# Side-chain swaps in a minibinder for a Holdemania PTS EIIB domain

The binder covers a largely hydrophobic helical face, edged by charged residues and loops, on a PTS EIIB type-4 domain-containing protein from Holdemania. All structures and outcomes here come from computational prediction, and none has been checked by experiment.

Target sequence, possibly one domain of the protein: MIKLLRVDDRLIHGAVAFSWTKQLSISLIILANDKIAKDDFQIMTLDIAKPRGTKLICANVVDSIEEIKKHLTDSVNVMIVTNNILDAANILEEVPEIKSLNLGGLRKKDDTVENLIGAIAVSRADIDICNGLVNKGYEVELRLIPDGKKTYFKDYKL

Starting binder, 66 residues: MAKKFTKKQMKKMIKYLEEANGLTINVKTLEDLMEYYAADEDEDEDTIYEKFQKFYKLIEEKEANQ

The two are predicted to dock like this:
Amino acid sequence: MIKLLRVDDRLIHGAVAFSWTKQLSISLIILANDKIAKDDFQIMTLDIAKPRGTKLICANVVDSIEEIKKHLTDSVNVMIVTNNILDAANILEEVPEIKSLNLGGLRKKDDTVENLIGAIAVSRADIDICNGLVNKGYEVELRLIPDGKKTYFKDYKL
Amino acid sequence: MAKKFTKKQMKKMIKYLEEANGLTINVKTLEDLMEYYAADEDEDEDTIYEKFQKFYKLIEEKEANQ
């Protein structure tokens, strides 16, 4: 079952990844990223450093969507991670069974125009994508950790 | 069978793993990490040793290209 689609530009880092995988009983992490999927060193590093008790699949976005669809109706609990909002939006478009997007972490960049609650810095392009998702009926929520208060992107009125 | 890396190799591999995870890996040796990883992956020690040898080779290639 697909338990989480999360945007985190630190990918599967430390205590944050551990608390999500524990809380949601995750056995499979799908890291969807076209660049990382070609980087054997980064894949091996992430696979060795992943939360204990999980499997990691690093794949480009297209192949990740195919892998996600294998687990829509089975008992394998899946967490999907992207490092940007656009890739997450593309996954939502191709996998309509997923209704919610978690914005977990996005560090400040030169094109950042807003800083949201937590460590979530967004560009104008990010805002336009998230507004488009909200207008289509998706939940876009902001939490660093699963125990945090759920804050909704729509309430920022951006 | 005492399959092992040098101290220099162990320190370098741990450095890259900590940078990727953003946490301090609290193991006294790389062998402890390899043992925990082998248990998680349900693989034998020889297979895990070969994986970590490949990981170290990739570190050397990355540093040679910097």

The helical face presents target F41, M44, T45, D47, I48 and A49. Target H13 and G14 lie in one neighbouring loop, and target R52 in another. Each variant is built on and compared with the parent, meaning the best design so far. Residues belong to the binder unless marked as the target's.

## 1. N21→S

N21, in helix 1, rests against target A49 and hydrogen-bonds to the backbone of target G14 and A49. Its own backbone also pairs with that of target G14.

With serine here, the variant is a better predicted binder and becomes the parent. S21 keeps only the backbone pairing, while L23 reaches target F18 and L58 reaches target D40. The smaller side chain may let the binder settle more favourably, outweighing the lost hydrogen bonds.

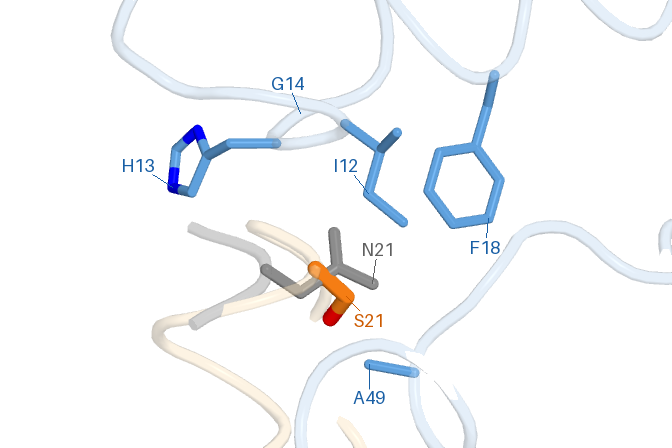
N21→S near target H13, G14, F18 and A49, with the old side chain gray, the new one orange and target residues blue. Only one of the repeated predictions is pictured each time, with dashes for its possible hydrogen bonds; some don't hold up in repeat predictions, and the text doesn't count them.

## 2. Y37→F and F55→Y

Y37, in helix 2, lies against target D47 and I48 and hydrogen-bonds to the aspartate. F55, in helix 3, covers target F41, M44, T45 and I48.

Together the swaps are predicted to be neutral, so the parent stays. F37 leaves target D47 and touches target I48 and A49. Y55 keeps the old ring's contacts and adds a hydrogen bond to target T45. Both positions remain aromatic, which may be why little changes, although a gain and a loss could also cancel.

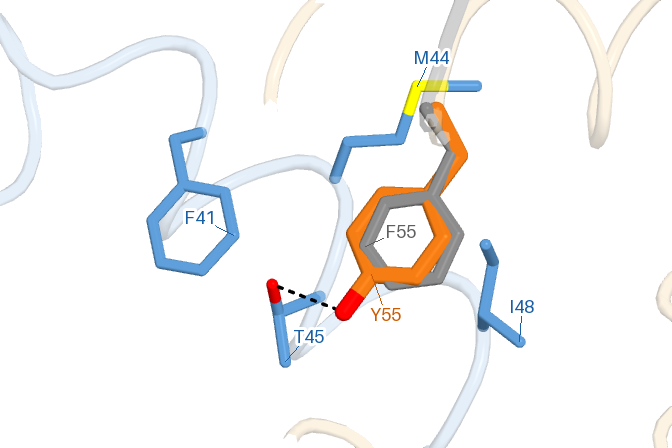
F55→Y with target F41, M44, T45 and I48.

## 3. L17→W and A39→E

L17, in helix 1, touches target I48. A39 sits in the loop after helix 2, with no consistent target contact.

The pair is predicted to be beneficial, and both swaps carry forward. W17 spans target I48 and A49, while E39 stays clear of the target. Y37 loses its hydrogen bond to target D47 and most of its contact with target I48, and E41 loses a salt bridge to target K50. The indole's broader hydrophobic coverage is a plausible source of the gain, but the swaps are not tested separately.

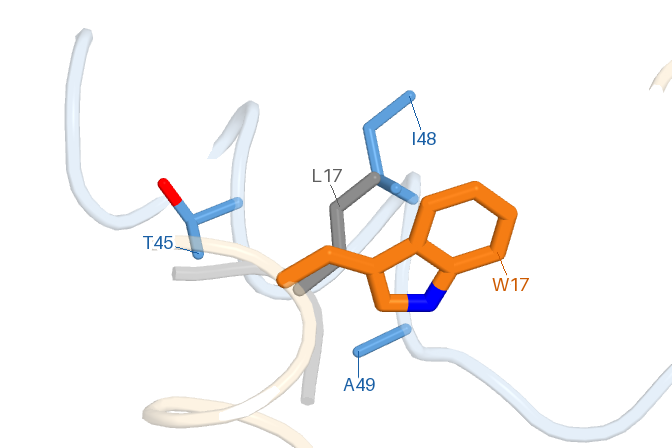
L17→W with target T45, I48 and A49.

## 4. W17→L and D40→Y

W17 lies across target I48 and A49. In the binder's loop, D40 hydrogen-bonds to the backbone of target G53.

This variant is a much poorer predicted binder. L17 reaches only target I48, and Y40 finds no lasting partner. New hydrogen bonds from Y36 and Y37 do not make up the difference. Reduced hydrophobic coverage, the loss of a loop anchor, or both could be responsible.

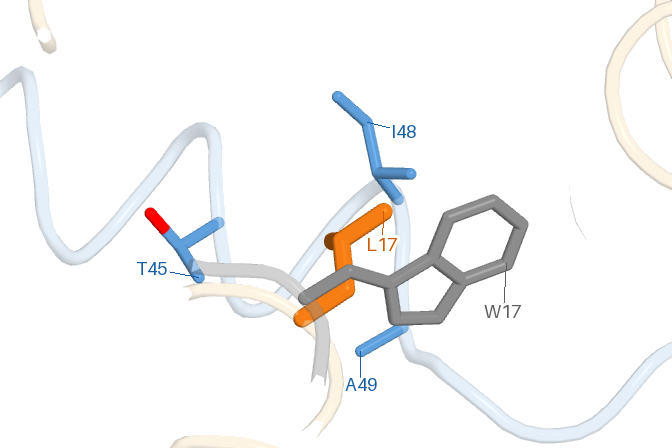
W17→L with target T45, I48 and A49.

## 5. Y37→M and F55→A

Y37 now only grazes target I48, whereas F55 sits firmly against target M44, T45 and I48.

Removing both rings is predicted to be severely damaging. The binder cannot be placed reliably, so no new contacts can be read. Alanine would leave a gap over the hydrophobic face, making position 55 the likelier cause, though M37 may contribute.

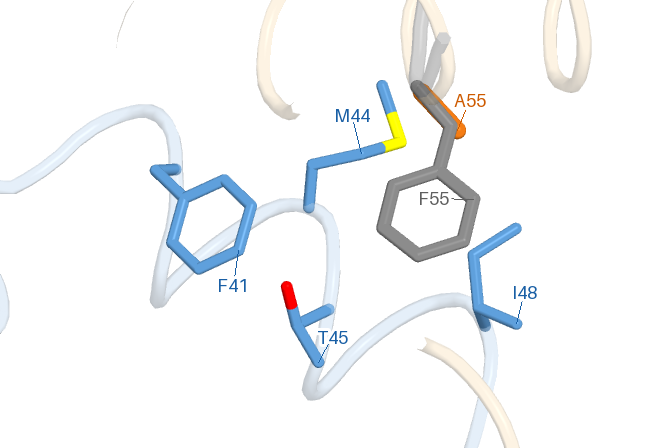
F55→A, overlaid on the parent's pose, with target F41, M44, T45 and I48.

## 6. E41→Q

E41, in the loop between helices 2 and 3, has no persistent target contact in the parent.

The prediction for glutamine is strongly deleterious. Yet Q41 hydrogen-bonds to target K55 and the backbone of target T54, so the contacts do not explain the loss. One possibility is that the acidic loop benefits from general attraction to target K50, R52 and K55, which a neutral amide would weaken.

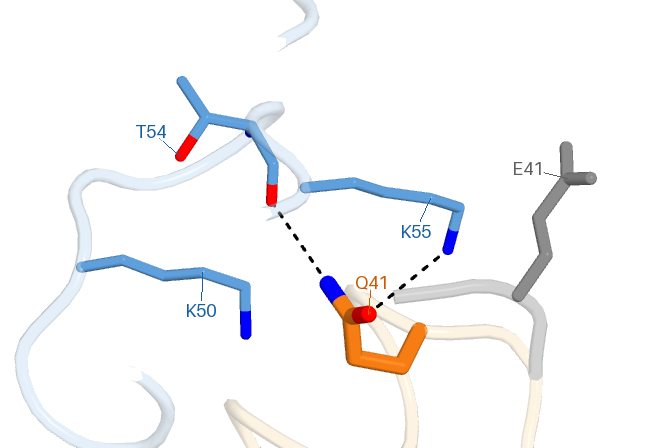
E41→Q, with the old binder overlaid on the new pose, near target K50, T54 and K55.

## 7. D40→Y

This time D40, which hydrogen-bonds to the backbone of target G53, is changed alone.

The result is a far poorer predicted binder. Y40 merely brushes the target loop from K50 to G53, and the hydrogen bond is gone. A compact carboxylate probably suits this exposed, basic loop better than a bulky ring. This swap could by itself account for variant 4, which therefore says little about W17.

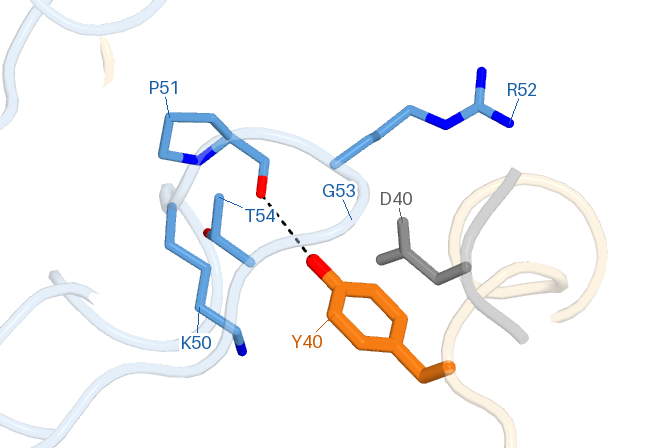
D40→Y beside target K50, P51, R52, G53 and T54.

## 8. W17→F and D42→V

W17 covers target I48 and A49, and the loop residue D42 forms a salt bridge with target K55.

The combination is predicted to be highly damaging. The binder shifts on the target, F17 touches only target I48, and V42 makes no regular contact. Both the smaller ring and the missing negative charge are credible causes, and their shares cannot be separated.

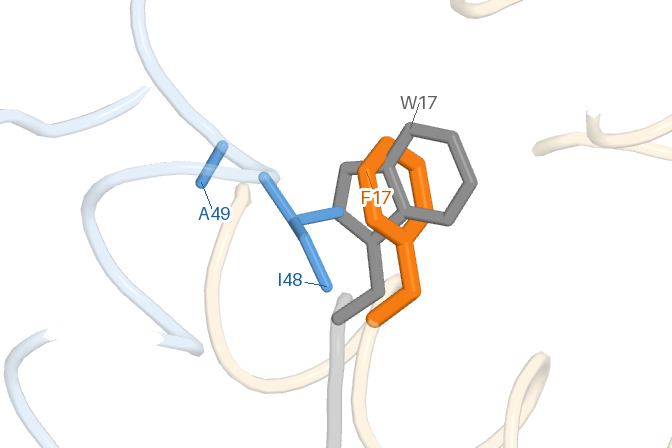
W17→F with target I48 and A49.

## 9. F55→V

F55, which lies over target M44, T45 and I48, is the only residue changed.

Valine is predicted to be severely deleterious, and no dependable pose emerges. Hydrophobicity alone is evidently not enough. A short, β-branched side chain probably cannot fill the space the ring occupies, and it is also less suited to a helix.

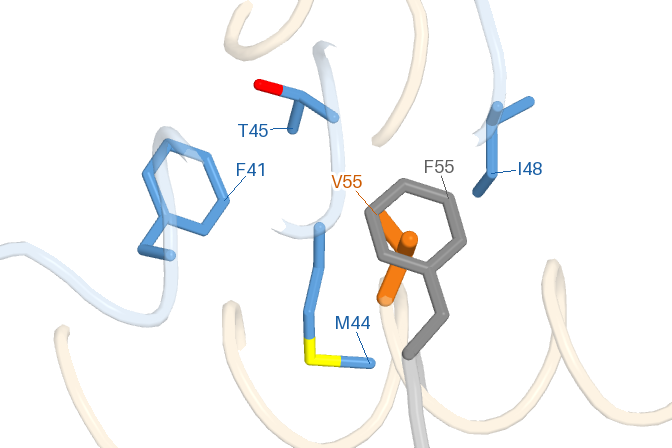
F55→V with target F41, M44, T45 and I48.

## 10. Y16→H

Y16, in helix 1, leans against the ring of target F41.

Histidine gives a much poorer predicted binder. H16 still touches target F41, but K54 loses target M44 and E41 comes close to the like-charged target D47. A smaller, more polar ring may cover the phenylalanine less well and disturb the neighbouring contacts.

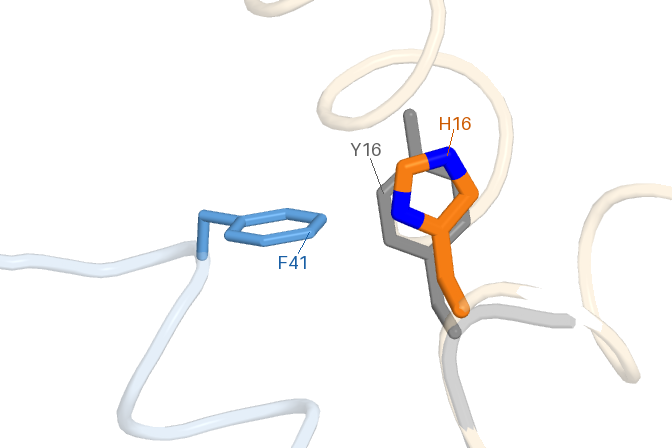
Y16→H with target F41.

## 11. Y37→F and K51→I

Y37 has only slight contact with target I48. K51, in helix 3, lies along target M44 and I48 and forms a salt bridge with target D47, although it is also near the like-charged target K50.

These swaps are predicted to be very damaging, leaving the binder without a reliable placement. F37 was tolerated in variant 2, albeit with another partner and parent, so suspicion falls on I51. Lysine offers both a nonpolar stem and a charge to pair with the aspartate, and isoleucine cannot supply the charge.

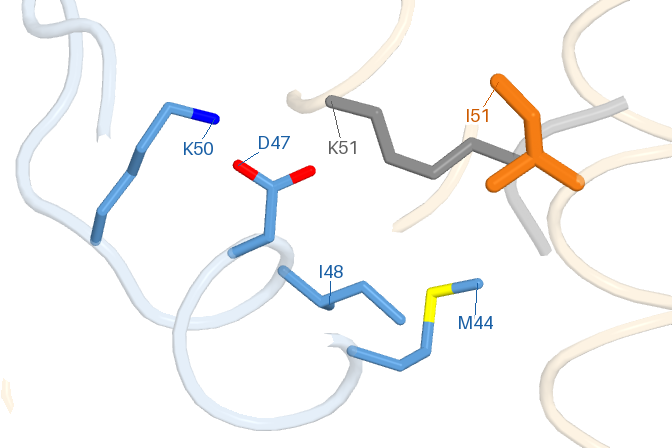
K51→I with target M44, D47, I48 and K50.

## 12. E39→F and I59→R

E39 has no regular partner on the target, while I59, in helix 3, touches target F41.

A far poorer predicted binder results, again with an uncertain pose. Arginine would bring charge into a hydrophobic contact, and phenylalanine removes an acid from the loop. Either could be at fault.

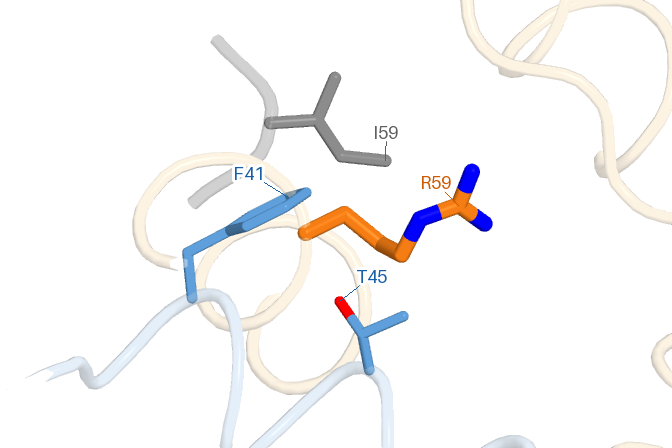
I59→R, overlaid on the parent's pose, with target F41 and T45.

## 13. S21→N

S21 pairs with target G14 through the backbone and, in this parent, touches target A49. The swap restores the starting residue.

The reversal is predicted to be strongly deleterious, and the complex cannot be modelled with confidence. This agrees with variant 1 in favouring serine. The larger effect here suggests that asparagine fits less easily alongside the swaps adopted since, perhaps W17, which also contacts target A49.

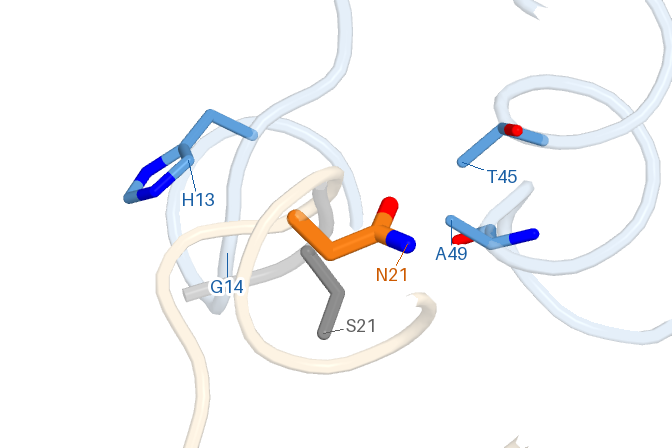
S21→N, overlaid on the parent's pose, with target H13, G14, T45 and A49.

## 14. S21→N and F55→W

S21 sits between target G14 and A49, and F55 covers target M44, T45 and I48.

This variant is a poorer predicted binder than the parent, though the drop is smaller than with N21 alone. N21 hydrogen-bonds to the backbone of target A49 but loses the pairing with target G14. W55 keeps the hydrophobic contacts and adds a hydrogen bond to target T45. Tryptophan thus seems to offset part of asparagine's cost, but it is not tested with serine in place.

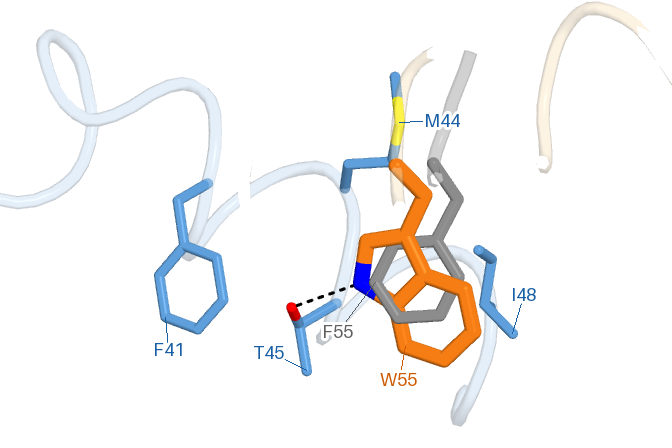
F55→W with target F41, M44, T45 and I48.

## 15. G22→T and D40→N

G22, just after helix 1, makes a backbone hydrogen bond to target H13. D40 bonds to the backbone of target G53.

The two swaps are predicted to be deleterious. The pose moves, T22 bonds to the backbone of target I12, and S21 loses its pairing with target G14. N40 bonds to the backbone of target K50 and rests against target R52. Threonine may restrict a turn that relies on glycine's flexibility, and the lost charge at position 40 may also matter.

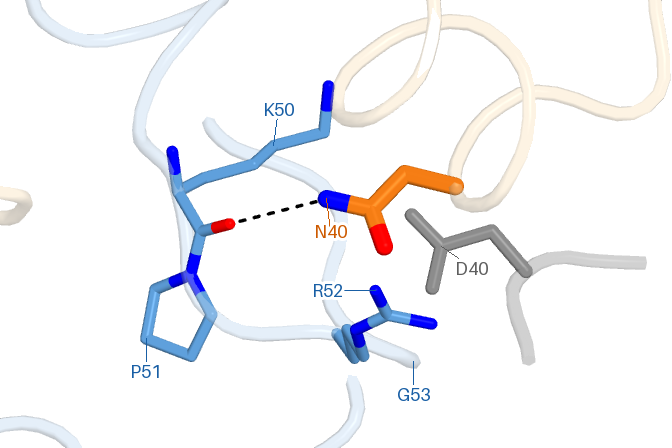
D40→N beside target K50, P51, R52 and G53.

## 16. E43→M

E43 lies in the loop before helix 3 and makes no sustained contact with the target.

Methionine is predicted to be advantageous, and this variant becomes the parent. M43 also stays away from the target, and the only other contact change is that K51 leaves target M44. The contacts do not explain the gain, which may come indirectly through the loop's shape. The predictions evidently do not require every acid in this loop.

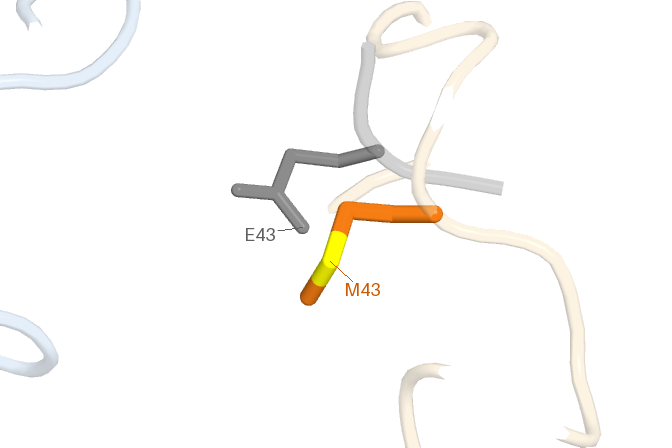
E43→M, with no target residue near enough to be drawn.

## 17. Y36→F and K62→R

Y36, in helix 2, lies against target R52 and hydrogen-bonds to it through the backbone. K62, in helix 3, touches target F41.

Though both swaps are conservative, the variant is a much poorer predicted binder. F36 stays against target R52 without the hydrogen bond, and L23 loses target F18. R62 keeps target F41 and gains a salt bridge to target D39. The lost contacts may outweigh the new ion pair, but neither swap can be singled out.

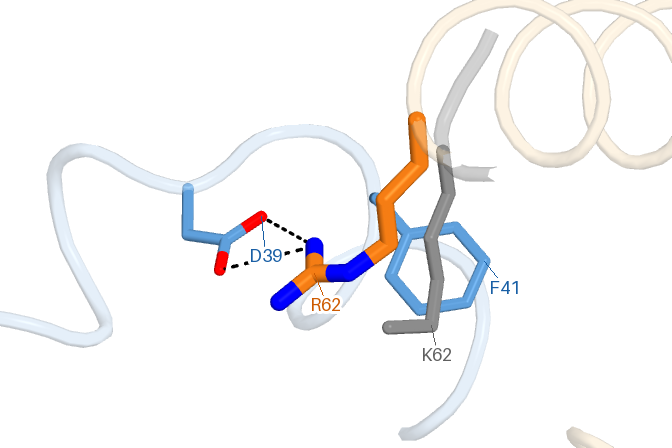
K62→R with target D39 and F41.

## 18. S21→W and L23→W

S21 contacts target G14 and A49, and L23, in the following loop, rests on target F18.

The double tryptophan is predicted to be highly deleterious. W21 keeps the backbone pairing and reaches widely, touching target I12, A17, L46 and A49 through P51. W23 covers target G14 and F18. However, W17 loses a hydrogen bond to the backbone of target I48, and L58 leaves target D40. The added bulk probably disturbs how the rest of the binder sits.

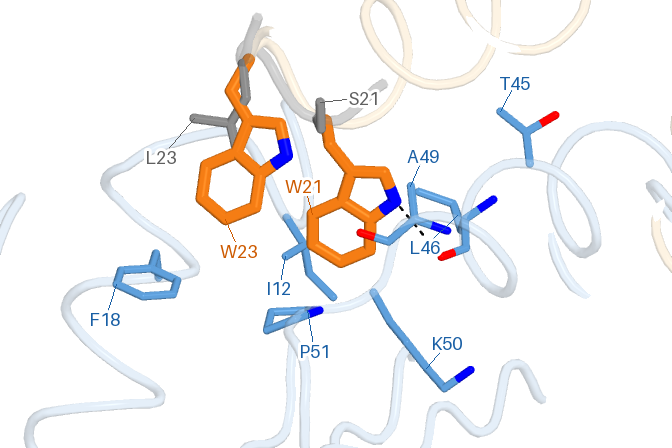
S21→W and L23→W with target I12, F18, T45, L46, A49, K50 and P51.

## 19. K11→L and W17→L

K11, in helix 1, has no stable target contact. W17 covers target I48 and A49 and hydrogen-bonds to the backbone of target I48.

With both leucines, the variant is a poorer predicted binder. L11 stays off the interface, and L17 keeps only its nonpolar contact with target I48. S21 loses target A49, and Y36 loses its hydrogen bond to target R52. The missing indole is the more direct explanation, consistent with variant 3, although an effect of L11 cannot be excluded.

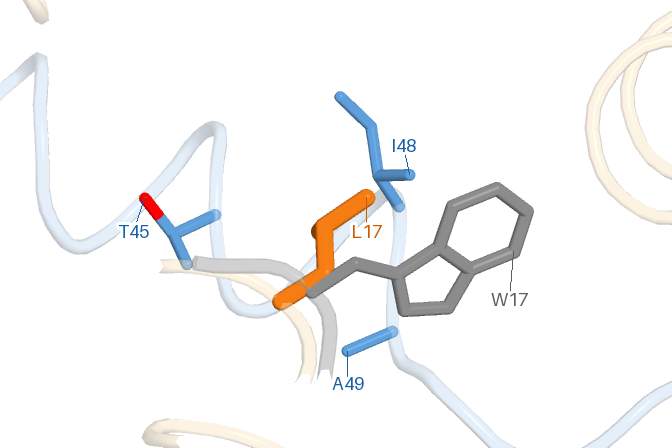
W17→L with target T45, I48 and A49.

## The resulting design and what the target favours

The best design is variant 16, which carries L17→W, N21→S, A39→E and E43→M. It is a far better predicted binder than the starting design, and its interface is modelled with confidence.

Final binder: MAKKFTKKQMKKMIKYWEEASGLTINVKTLEDLMEYYAEDEDMDEDTIYEKFQKFYKLIEEKEANQ

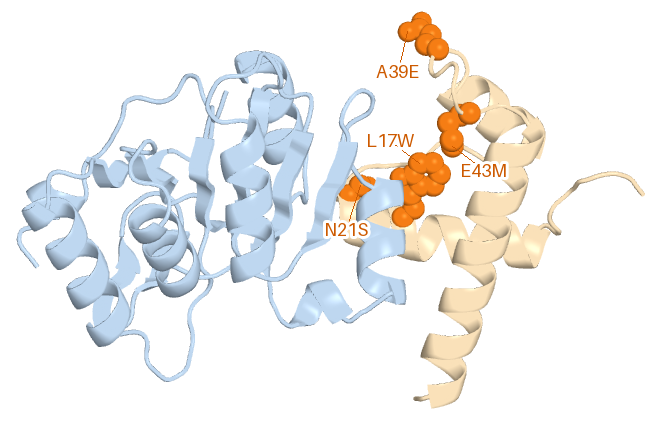
The final complex, with the target pale blue, the binder pale orange and side chains that differ from the start shown as orange spheres.

The predictions favour broad hydrophobic coverage of the target helix. Position 55 needs a large aromatic side chain over target M44, T45 and I48. Phenylalanine serves, tyrosine and tryptophan look plausible from paired swaps, and small residues are best avoided. Tryptophan appears preferable at position 17, over target I48 and A49, although it is never changed alone. Y16, L58, I59 and K62 surround target F41, where tyrosine is clearly favoured over histidine at position 16.

At the edges, the predictions favour a small serine at position 21, with its backbone paired to target G14, and the acids D40 and E41 near the target's basic loop. Paired swaps give weaker support for keeping G22, Y36 against target R52, D42 near target K55, and K51 opposite target D47. M43 is favoured for reasons the contacts leave open. Avoid bulk at positions 21 and 40, and do not judge a swap by its added contacts alone, since several variants gain hydrogen bonds or a salt bridge and are still poorer predicted binders.